Editing an antibody Fv against competence protein ComFB

The binder covered a mostly helical surface of ComFB from Bacillales, where exposed hydrophobic side chains lay among acidic, basic and polar ones. All structures were computer models, and every verdict on whether an edit helped, hurt or made no difference to binding was likewise calculated, with nothing measured.

Target sequence: MAIRNVMEMIVRDVLLNNKQELKLTCSCDRCLNDIMAHALNHLPPRYIVNSDHQPYVRVMHEADRDGAINILRVVTQAAIVVSANPRCQEHKVLR

Starting Fv: VH: EVQLVESGGGLVQPGGSLRLSCAASGFTLSSYEMHWVRQAPGKGLEWVAAIYLSQGNTYYADSVKGRFTISADTSKNTAYLQMNSLRAEDTAVYYCSRGALSPKDPVWGQGTLVTVSS VL: DIQMTQSPSSLSASVGDRVTITCRASQDIAFWLAWYQQKPGKAPKLLIYSGYNLASGVPSRFSGSRSGTDFTLTISSLQPEDFATYYCQQTLTDLHTFGQGTKVEIK

Predicted complex (target, then binder):
């Protein structure tokens, strides 16, 4: 039914809120999805039942401590990897 | 209070082995990273090894890979560095640390001296 | 491997001086750099993490900045307790490489 990995939303927010500092070579949907997939595959999942309207707030609060630093680090690694070899045809640029 | 205490250093001949211990108090190891960093007499800091306990991954500097093993026993709240095939260039003070990715309580031990000499 | 190159290797300064120490990463590490202070016979002390953030209890005279892969530690007005060796460390990858250190001595 309504089971969601809230790390997907957290990683998306972290990526979009830090685009400027990450200096992405391409921010098209494909490149952003590649970054998110790479980051999510290097982070433990956090499943919740979607019927509880408070779980997102609680997860974001916990992520704002030491966990937030590690999530941003993993997103940074993903951004560097994808930016070095983008799959987007229109923005494929070698560093 | 959050503390790390290293032990197990001493004098050993080249080719010998030692096991260092890093006892943690005031926090639980199981969700944190732990690092070993060494410093040869009169020299700079050299990162040696890390264990990421939440995922179980270990990483090593090239200078020690294949000779050193980092591990942890969460029931004793203690990290270890097993050092085999020791060389003169391994002589250093060895520190354990939670690292810079846990800035709330950035703790280092006081260090333990390892001397590798014939 | 990401190499961290510090400069200068040593410097002499007087109390009250503005001191800058630089660290260059061999690859893009974004803002993932830490600065440490170490006094003789003591463990290193974290000063700055993630490029800009002061660790708890660190005086505001310490600051970090970044331009591309070049990072700077600044001490705005050197105090007697600041005579020490300073290290940078990249914290982006799983191999947390240190720079070679910068010794700050009293003139």
């Amino acid at each position: 039914m309504a089971i969601r990995n809230v790390m997907e939303m957290i990683v998306r927010d972290v990526l979009l809120n830090n685009k400027q500092e990450l200096k992405l070579t391409c921010s098209c949907d494909r490149c952003l999805n590649d970054i998110m997939a790479h980051a999510l595959n290097h982070l433990p999942p956090r499943y919740i039942v979607n019927s509880d309207h408070q779980p997102y707030v609680r997860v974001m609060h916990e992520a704002d401590r030491d966990g937030a630093i590690n999530i941003l680090r993993v997103v940074t690694q993903a951004a560097i990897v994808v930016s070095a070899n983008p799959r987007c045809q229109e923005h494929k640029v070698l560093r | 209070e959050v503390q790390l205490v290293e032990s197990g250093g001493g004098l050993v001949q080249p080719g010998g082995s030692l096991r260092l211990s890093c006892a943690a108090s005031g926090f639980t190891l199981s969700s944190y990273e732990m690092h070993w960093v060494r410093q040869a007499p009169g020299k700079g800091l050299e990162w040696v090894a890390a264990i990421y306990l939440s995922q179980g991954n270990t990483y090593y500097a090239d200078s020690v890979k294949g000779r050193f093993t980092i591990s942890a026993d969460t029931s004793k709240n203690t990290a270890y560095l097993q050092m085999n095939s020791l060389r003169a260039e391994d002589t250093a003070v060895y520190y354990c640390s939670r690292g810079a990715l846990s800035p709330k309580d950035p703790v280092w031990g006081q260090g333990t001296l390892v001397t590798v000499s014939s | 491997d990401i190499q961290m190159t510090q400069s200068p290797s040593s410097l002499s300064a007087s109390v009250g001086d503005r001191v800058t120490i630089t660290c260059r990463a061999s690859q893009d590490i974004a803002f993932w750099l830490a600065w440490y202070q170490q006094k003789p016979g003591k463990a290193p002390k974290l000063l700055i993490y993630s490029g800009y953030n002061l660790a708890s209890g660190v005086p505001s005279r310490f600051s970090g900045s970044r331009s591309g892969t070049d990072f700077t530690l600044t001490i705005s007005s050197l105090q007697p307790e600041d005579f020490a060796t300073y290290y940078c460390q990249q914290t982006l990858t799983d191999l947390h490489t240190f720079g070679q250190g910068t010794k700050v001595e009293i003139k």

Numbering runs sequentially along each chain, rather than by an antibody scheme. Binder residues carry a VH or VL label, and unlabelled ones belong to the target. Each candidate was built from the best design so far, called the working design, and compared with it.

1. The first candidate changed VH serine 31 to leucine, VH leucine 101 to isoleucine and VH aspartate 105 to glutamate. Predicted affinity was far lower, and the starting design stayed. VH Leu101, in CDR-H3, had rested against Ile69 and Arg73, while the other edited positions had no consistent contact. Isoleucine branches closer to the backbone and might have fitted differently, but the complex could not be modelled reliably, so the cause remained open.

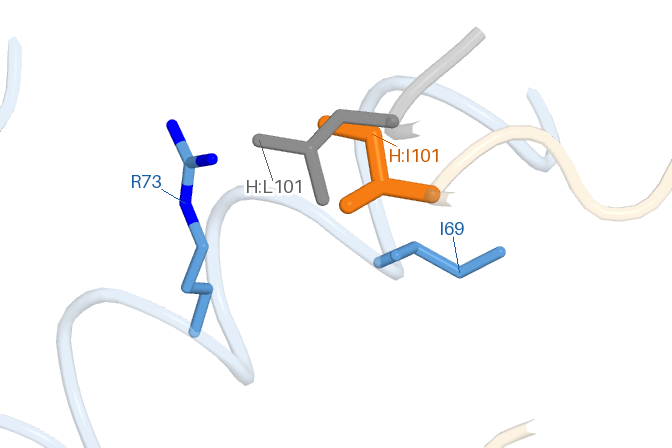
VH leucine 101 to isoleucine is shown beside Ile69 and Arg73, with the old side chain gray, the new one orange and target residues blue. In every panel, a dashed line is a polar contact in that particular model; the text follows the consensus of the predictions, so the two can differ.

2. Changing VH glutamate 33 to arginine and VH tyrosine 52 to serine gave higher predicted affinity, and this became the working design. VH Glu33, in CDR-H1, had made no stable contact, and VH Tyr52, in CDR-H2, had only grazed Arg73. Now VH Arg33 formed a salt bridge with Asp66, and VH Ser52 hydrogen bonded to the same residue. VH Ser54 and the backbone of VH Ser31 also engaged Asp66, and VH Tyr32 settled against Arg65.

Surrounding a carboxylate with a positive charge and hydrogen bond donors plausibly outweighed the costs. VH Arg33 sat near the similarly charged Arg73, which lost its contact with VH Leu101 and its salt bridge with VL Asp94, while VH Pro103 left Ile69. Neither edit was tested alone.

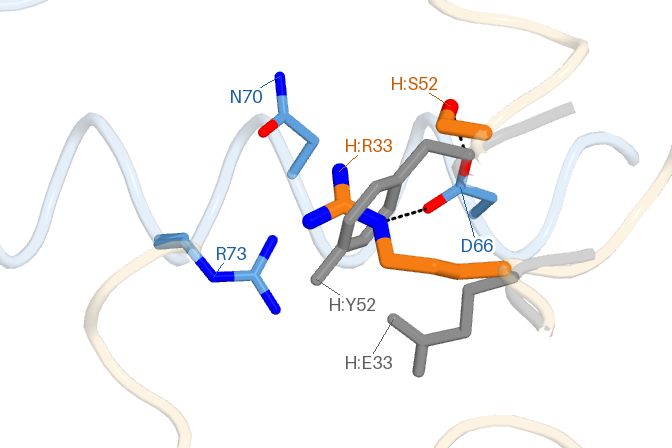
VH glutamate 33 to arginine and VH tyrosine 52 to serine appear near Asp66, Asn70 and Arg73, with the old binder superimposed on the new pose.

3. Next came VH serine 54 to histidine, VH serine 102 to glutamate and VL tryptophan 32 to glutamine. Predicted affinity fell sharply, and the edits were dropped. The serines had hydrogen bonded to Asp66 and Arg65, respectively. VL Trp32, in CDR-L1, had lain across Ile69, Leu72, Arg73 and Thr76, also hydrogen bonding to Thr76. No dependable pose emerged, though glutamine would be expected to cover that patch poorly.

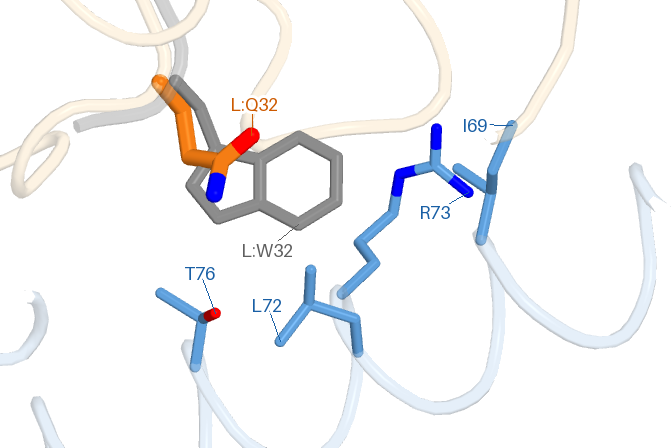
VL tryptophan 32 to glutamine is overlaid on the earlier pose, with Ile69, Leu72, Arg73 and Thr76.

4. With VH arginine 33 to glycine, VH serine 102 to aspartate and VL tryptophan 32 to leucine, predicted affinity was much lower, so the working design stood. Glycine gave up the Asp66 salt bridge. VH Asp102 touched Ile69 instead of bonding to Arg65, and the salt bridge between VH Asp105 and Arg65 disappeared. VL Leu32 preserved some packing but lost Ile69 and the Thr76 hydrogen bond, while VL Phe31 lost Leu72 and picked up Asn18. New backbone hydrogen bonds from CDR-H2 to Asp66 apparently could not compensate.

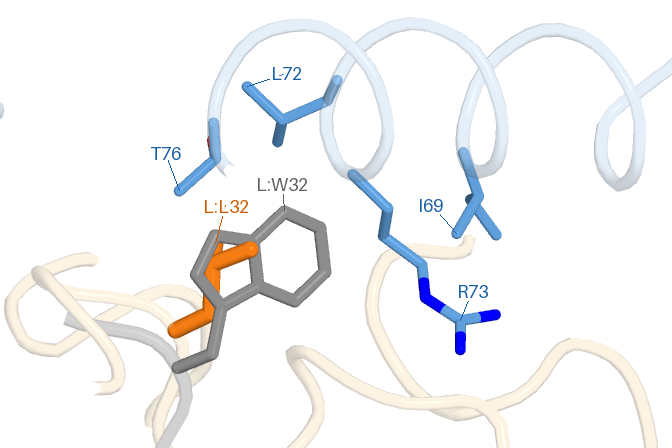
VL tryptophan 32 to leucine is shown with Ile69, Leu72, Arg73 and Thr76.

5. This candidate paired VH arginine 33 to tyrosine with VL phenylalanine 31 to valine. It had far lower predicted affinity and was discarded. Tyrosine removed the charge facing Asp66, and valine shortened a CDR-L1 side chain that had reached Glu21, Leu22 and Leu72. Either could have mattered, but the modelled placement was too uncertain to tell.

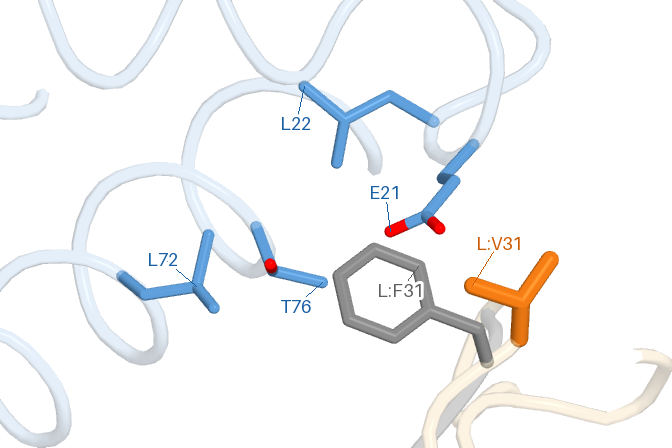
VL phenylalanine 31 to valine is drawn near Glu21, Leu22, Leu72 and Thr76.

6. The same positions were edited again, VH arginine 33 to serine and VL phenylalanine 31 to leucine. Predicted affinity dropped steeply, leaving the working design unchanged. Serine could not reproduce the salt bridge to Asp66, and leucine offered grease without the ring's flat face. Again there was no trustworthy complex to inspect.

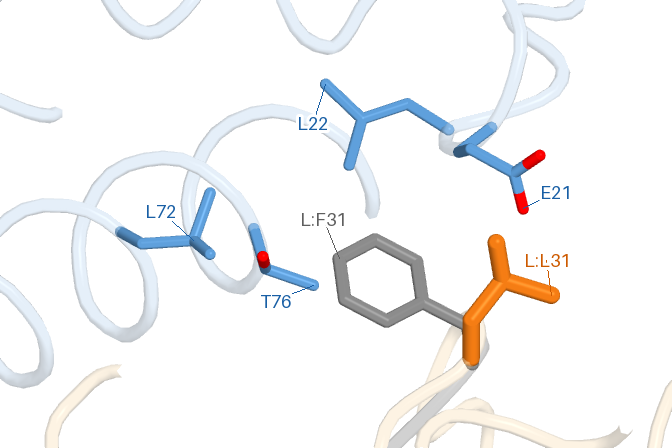
VL phenylalanine 31 to leucine is superimposed on the earlier pose beside Glu21, Leu22, Leu72 and Thr76.

7. Combining VL phenylalanine 31 to leucine with VL aspartate 94 to asparagine lowered predicted affinity, and neither edit was kept. VL Leu31 lay against Glu21 and Lys23, no longer reaching the hydrophobic Leu22 and Leu72. VL Asn94, in CDR-L3, merely brushed Arg73, where the aspartate had no lasting contact at this stage, and framework residue VL Arg66 met Lys23. The milder loss than in candidate 6, which shared the leucine, suggested that removing VH Arg33 had been costly there.

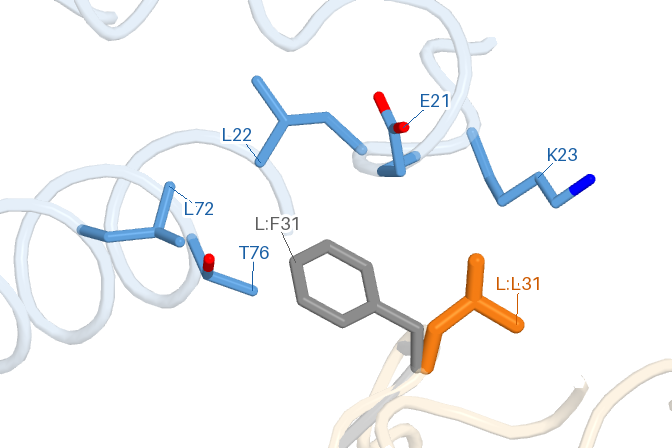
VL phenylalanine 31 to leucine is shown among Glu21, Leu22, Lys23, Leu72 and Thr76.

8. The edits here were VH proline 103 to lysine and VL threonine 91 to serine. Predicted affinity was higher, and both entered the working design. VH position 103 had no persistent target contact before or after, and VL position 91, in CDR-L3, kept its backbone hydrogen bond to Arg73. The contacts did not explain the gain, though an effect on loop shape was conceivable.

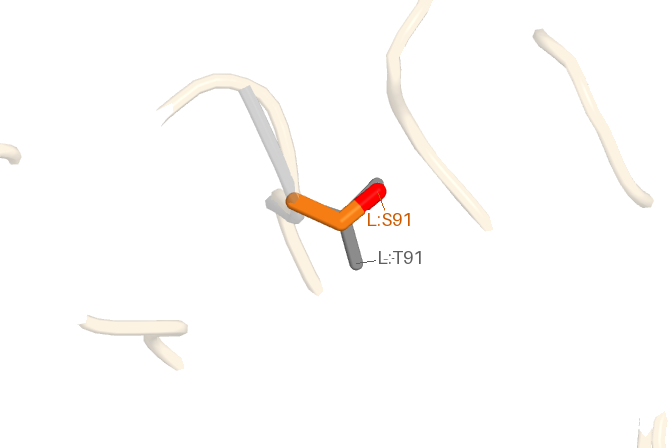
VL threonine 91 to serine is shown with no target residue near enough to draw.

9. VH serine 31 to leucine and VH aspartate 105 to glutamate returned, now with VL asparagine 53 to lysine. Predicted affinity rose, and all were carried forward. VL Lys53, in CDR-L2, formed a salt bridge with Glu21, where asparagine had made no regular contact. VH Leu31 gave up a hydrogen bond to the Ala63 backbone but retained the main-chain pairing with Arg65 and Asp66, and VH Glu105 maintained the salt bridge to Arg65.

The new charge pair was a plausible contributor, though it was not isolated. Both VH edits had appeared in candidate 1, so that result had not shown them to be harmful in every setting.

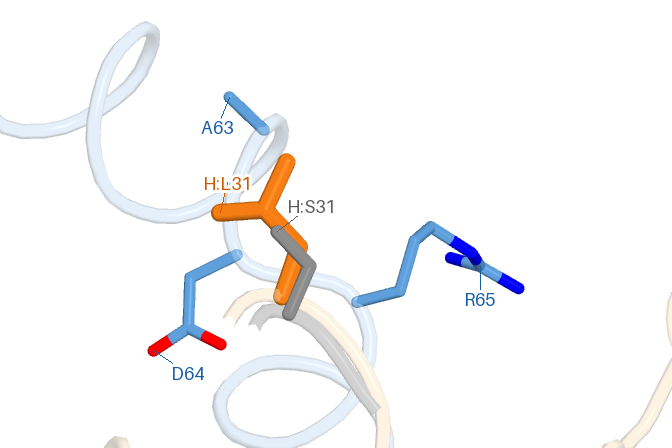
VH serine 31 to leucine is drawn beside Ala63, Asp64 and Arg65.

10. A candidate carrying VH leucine 31 to proline, VL phenylalanine 31 to tyrosine and VL serine 91 to tyrosine had much lower predicted affinity and was set aside. Proline, which lacks a backbone NH, kept the bond with Asp66 but lost that with Arg65. VL Tyr31 still met Glu21 and Leu22 but missed Leu72. VL Tyr91 only skimmed Arg73, and neighbouring VL Leu92 lost its backbone bond to Gln77, perhaps because the bulky ring displaced the loop.

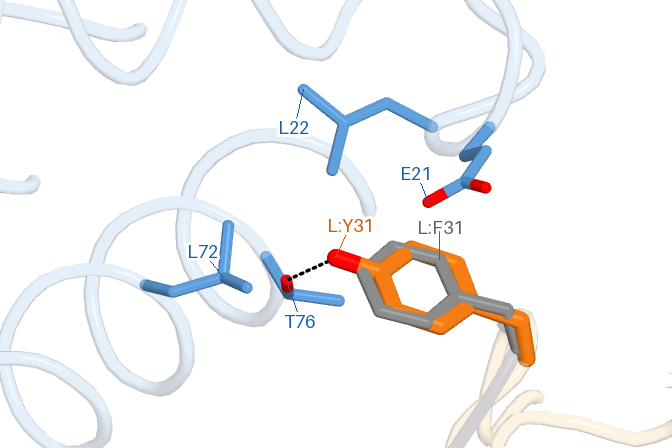
VL phenylalanine 31 to tyrosine appears with Glu21, Leu22, Leu72 and Thr76.

11. VH glutamate 105 to aspartate was tried with VL leucine 92 to glutamate. Predicted affinity was far lower, and the working design was retained. VL Leu92 had nestled against Thr76 and Gln77 while its backbone bonded to Arg73 and Gln77. Since aspartate at VH 105 had bridged to Arg65 earlier, putting a charge in the leucine's place seemed the likelier problem, although no reliable pose supported that inference.

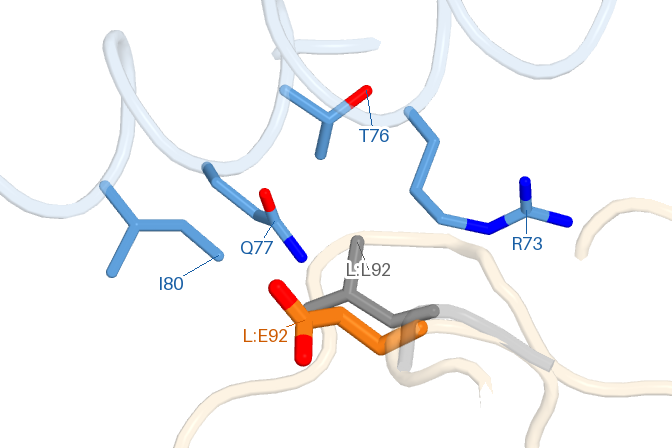
VL leucine 92 to glutamate is laid onto the earlier pose with Arg73, Thr76, Gln77 and Ile80.

12. Swapping VH arginine 33 to glutamine and VL phenylalanine 31 to arginine greatly lowered predicted affinity, so neither was adopted. Glutamine could donate hydrogen bonds but had no charge for Asp66. VL Arg31 might have suited Glu21, but would have been a poor partner for Leu22 and Leu72. The binder's position was unresolved, leaving these as chemical arguments only.

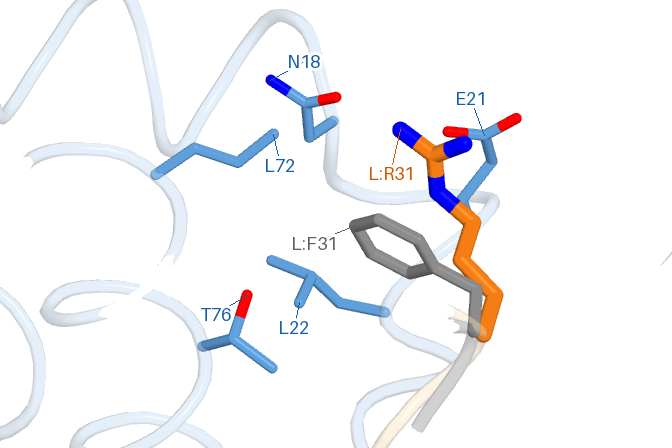
VL phenylalanine 31 to arginine is overlaid on the earlier pose near Asn18, Glu21, Leu22, Leu72 and Thr76.

13. This one combined VH leucine 101 to isoleucine, VH serine 102 to aspartate and VL tryptophan 32 to phenylalanine. Predicted affinity was lower, and the working design held. VH Ile101 kept the Ile69 contact, while VH Asp102 lost the serine's faint touch on Arg65. VL Phe32 still covered Leu72, Arg73 and Thr76, but the smaller ring missed Ile69 and had no indole NH to offer Thr76. VL Leu92 also lost its backbone bonds to Arg73 and Gln77, which a new bond from VL His96 to Arg73 apparently did not offset.

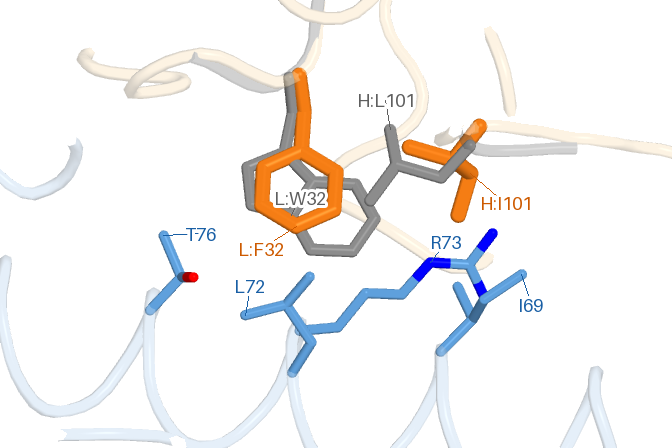
VL tryptophan 32 to phenylalanine and VH leucine 101 to isoleucine are shown with Ile69, Leu72, Arg73 and Thr76.

14. After VH arginine 33 to asparagine and VL lysine 53 to asparagine, predicted affinity was much lower, and the edits were rejected. The salt bridges to Asp66 and Glu21 vanished together. VH Asn33 still touched Asp66 and made a backbone hydrogen bond with it, but VH Ser52 let go of Asp66 and VH Leu31 lost its main-chain pairing. This hinted that the arginine helped organise the surrounding network.

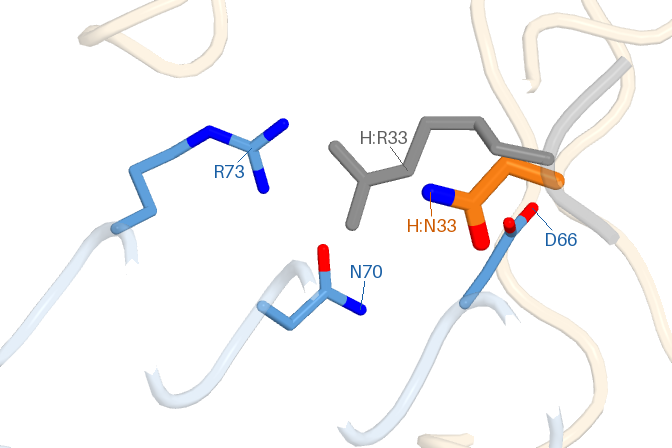
VH arginine 33 to asparagine is drawn with Asp66, Asn70 and Arg73.

15. VH tyrosine 32 to arginine together with VL leucine 92 to glutamine gave far lower predicted affinity, and the working design remained. The tyrosine had leaned on Arg65, where another arginine risked repulsion. Glutamine put a polar group where leucine had met Thr76 and Gln77. Without a credible pose, their effects could not be separated.

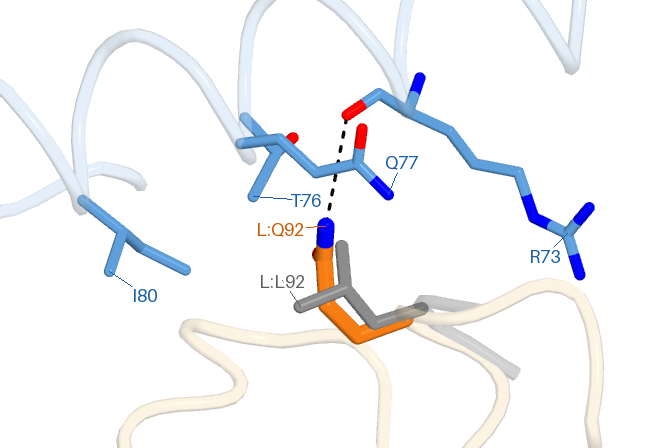
VL leucine 92 to glutamine is superimposed on the earlier pose beside Arg73, Thr76, Gln77 and Ile80.

The best design overall was candidate 9, with a confidently modelled interface and far higher predicted affinity than the start. It carried VH Leu31, Arg33, Ser52, Lys103 and Glu105, plus VL Lys53 and Ser91.

Final Fv: VH: EVQLVESGGGLVQPGGSLRLSCAASGFTLSLYRMHWVRQAPGKGLEWVAAISLSQGNTYYADSVKGRFTISADTSKNTAYLQMNSLRAEDTAVYYCSRGALSKKEPVWGQGTLVTVSS VL: DIQMTQSPSSLSASVGDRVTITCRASQDIAFWLAWYQQKPGKAPKLLIYSGYKLASGVPSRFSGSRSGTDFTLTISSLQPEDFATYYCQQSLTDLHTFGQGTKVEIK

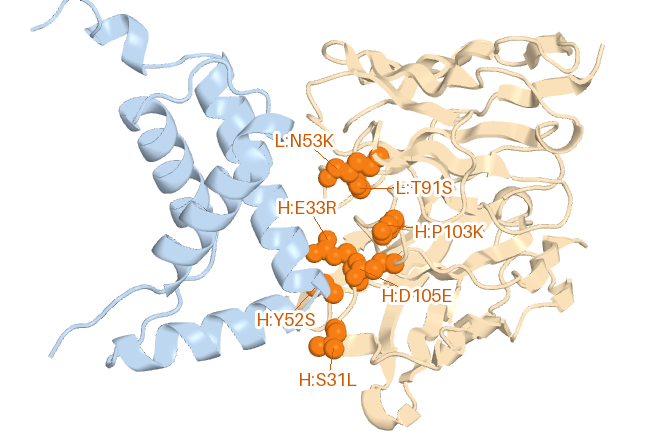
The final complex is shown with the target pale blue, the binder pale orange and side chains that differ from the start as orange spheres.

For this target, the predictions favored complementary charges around a hydrophobic centre. Asp66 was best served by VH Arg33, with small hydroxyl side chains at VH 52 and 54. Arg65 paired with an acid at VH 105, the ring of VH Tyr32 and the backbone of VH 31. Glu21 suited VL Lys53 and a hydrogen bond from VL Tyr52.

Over Leu22, Ile69, Leu72 and Thr76, the models preferred the aromatics VL Phe31 and Trp32, supported by an aliphatic side chain at VH 101. Arg73 and Gln77 were held by the CDR-L3 backbone, with a small residue at VL 91 and leucine at VL 92, and the final model again had VL Asp94 bridging to Arg73.

The predictions argued against removing the charge at VH 33, replacing either CDR-L1 aromatic, making VL 92 polar, putting bulk at VL 91 or placing proline at VH 31. Because edits always came in groups, the warnings that recurred across several candidates deserve the most weight.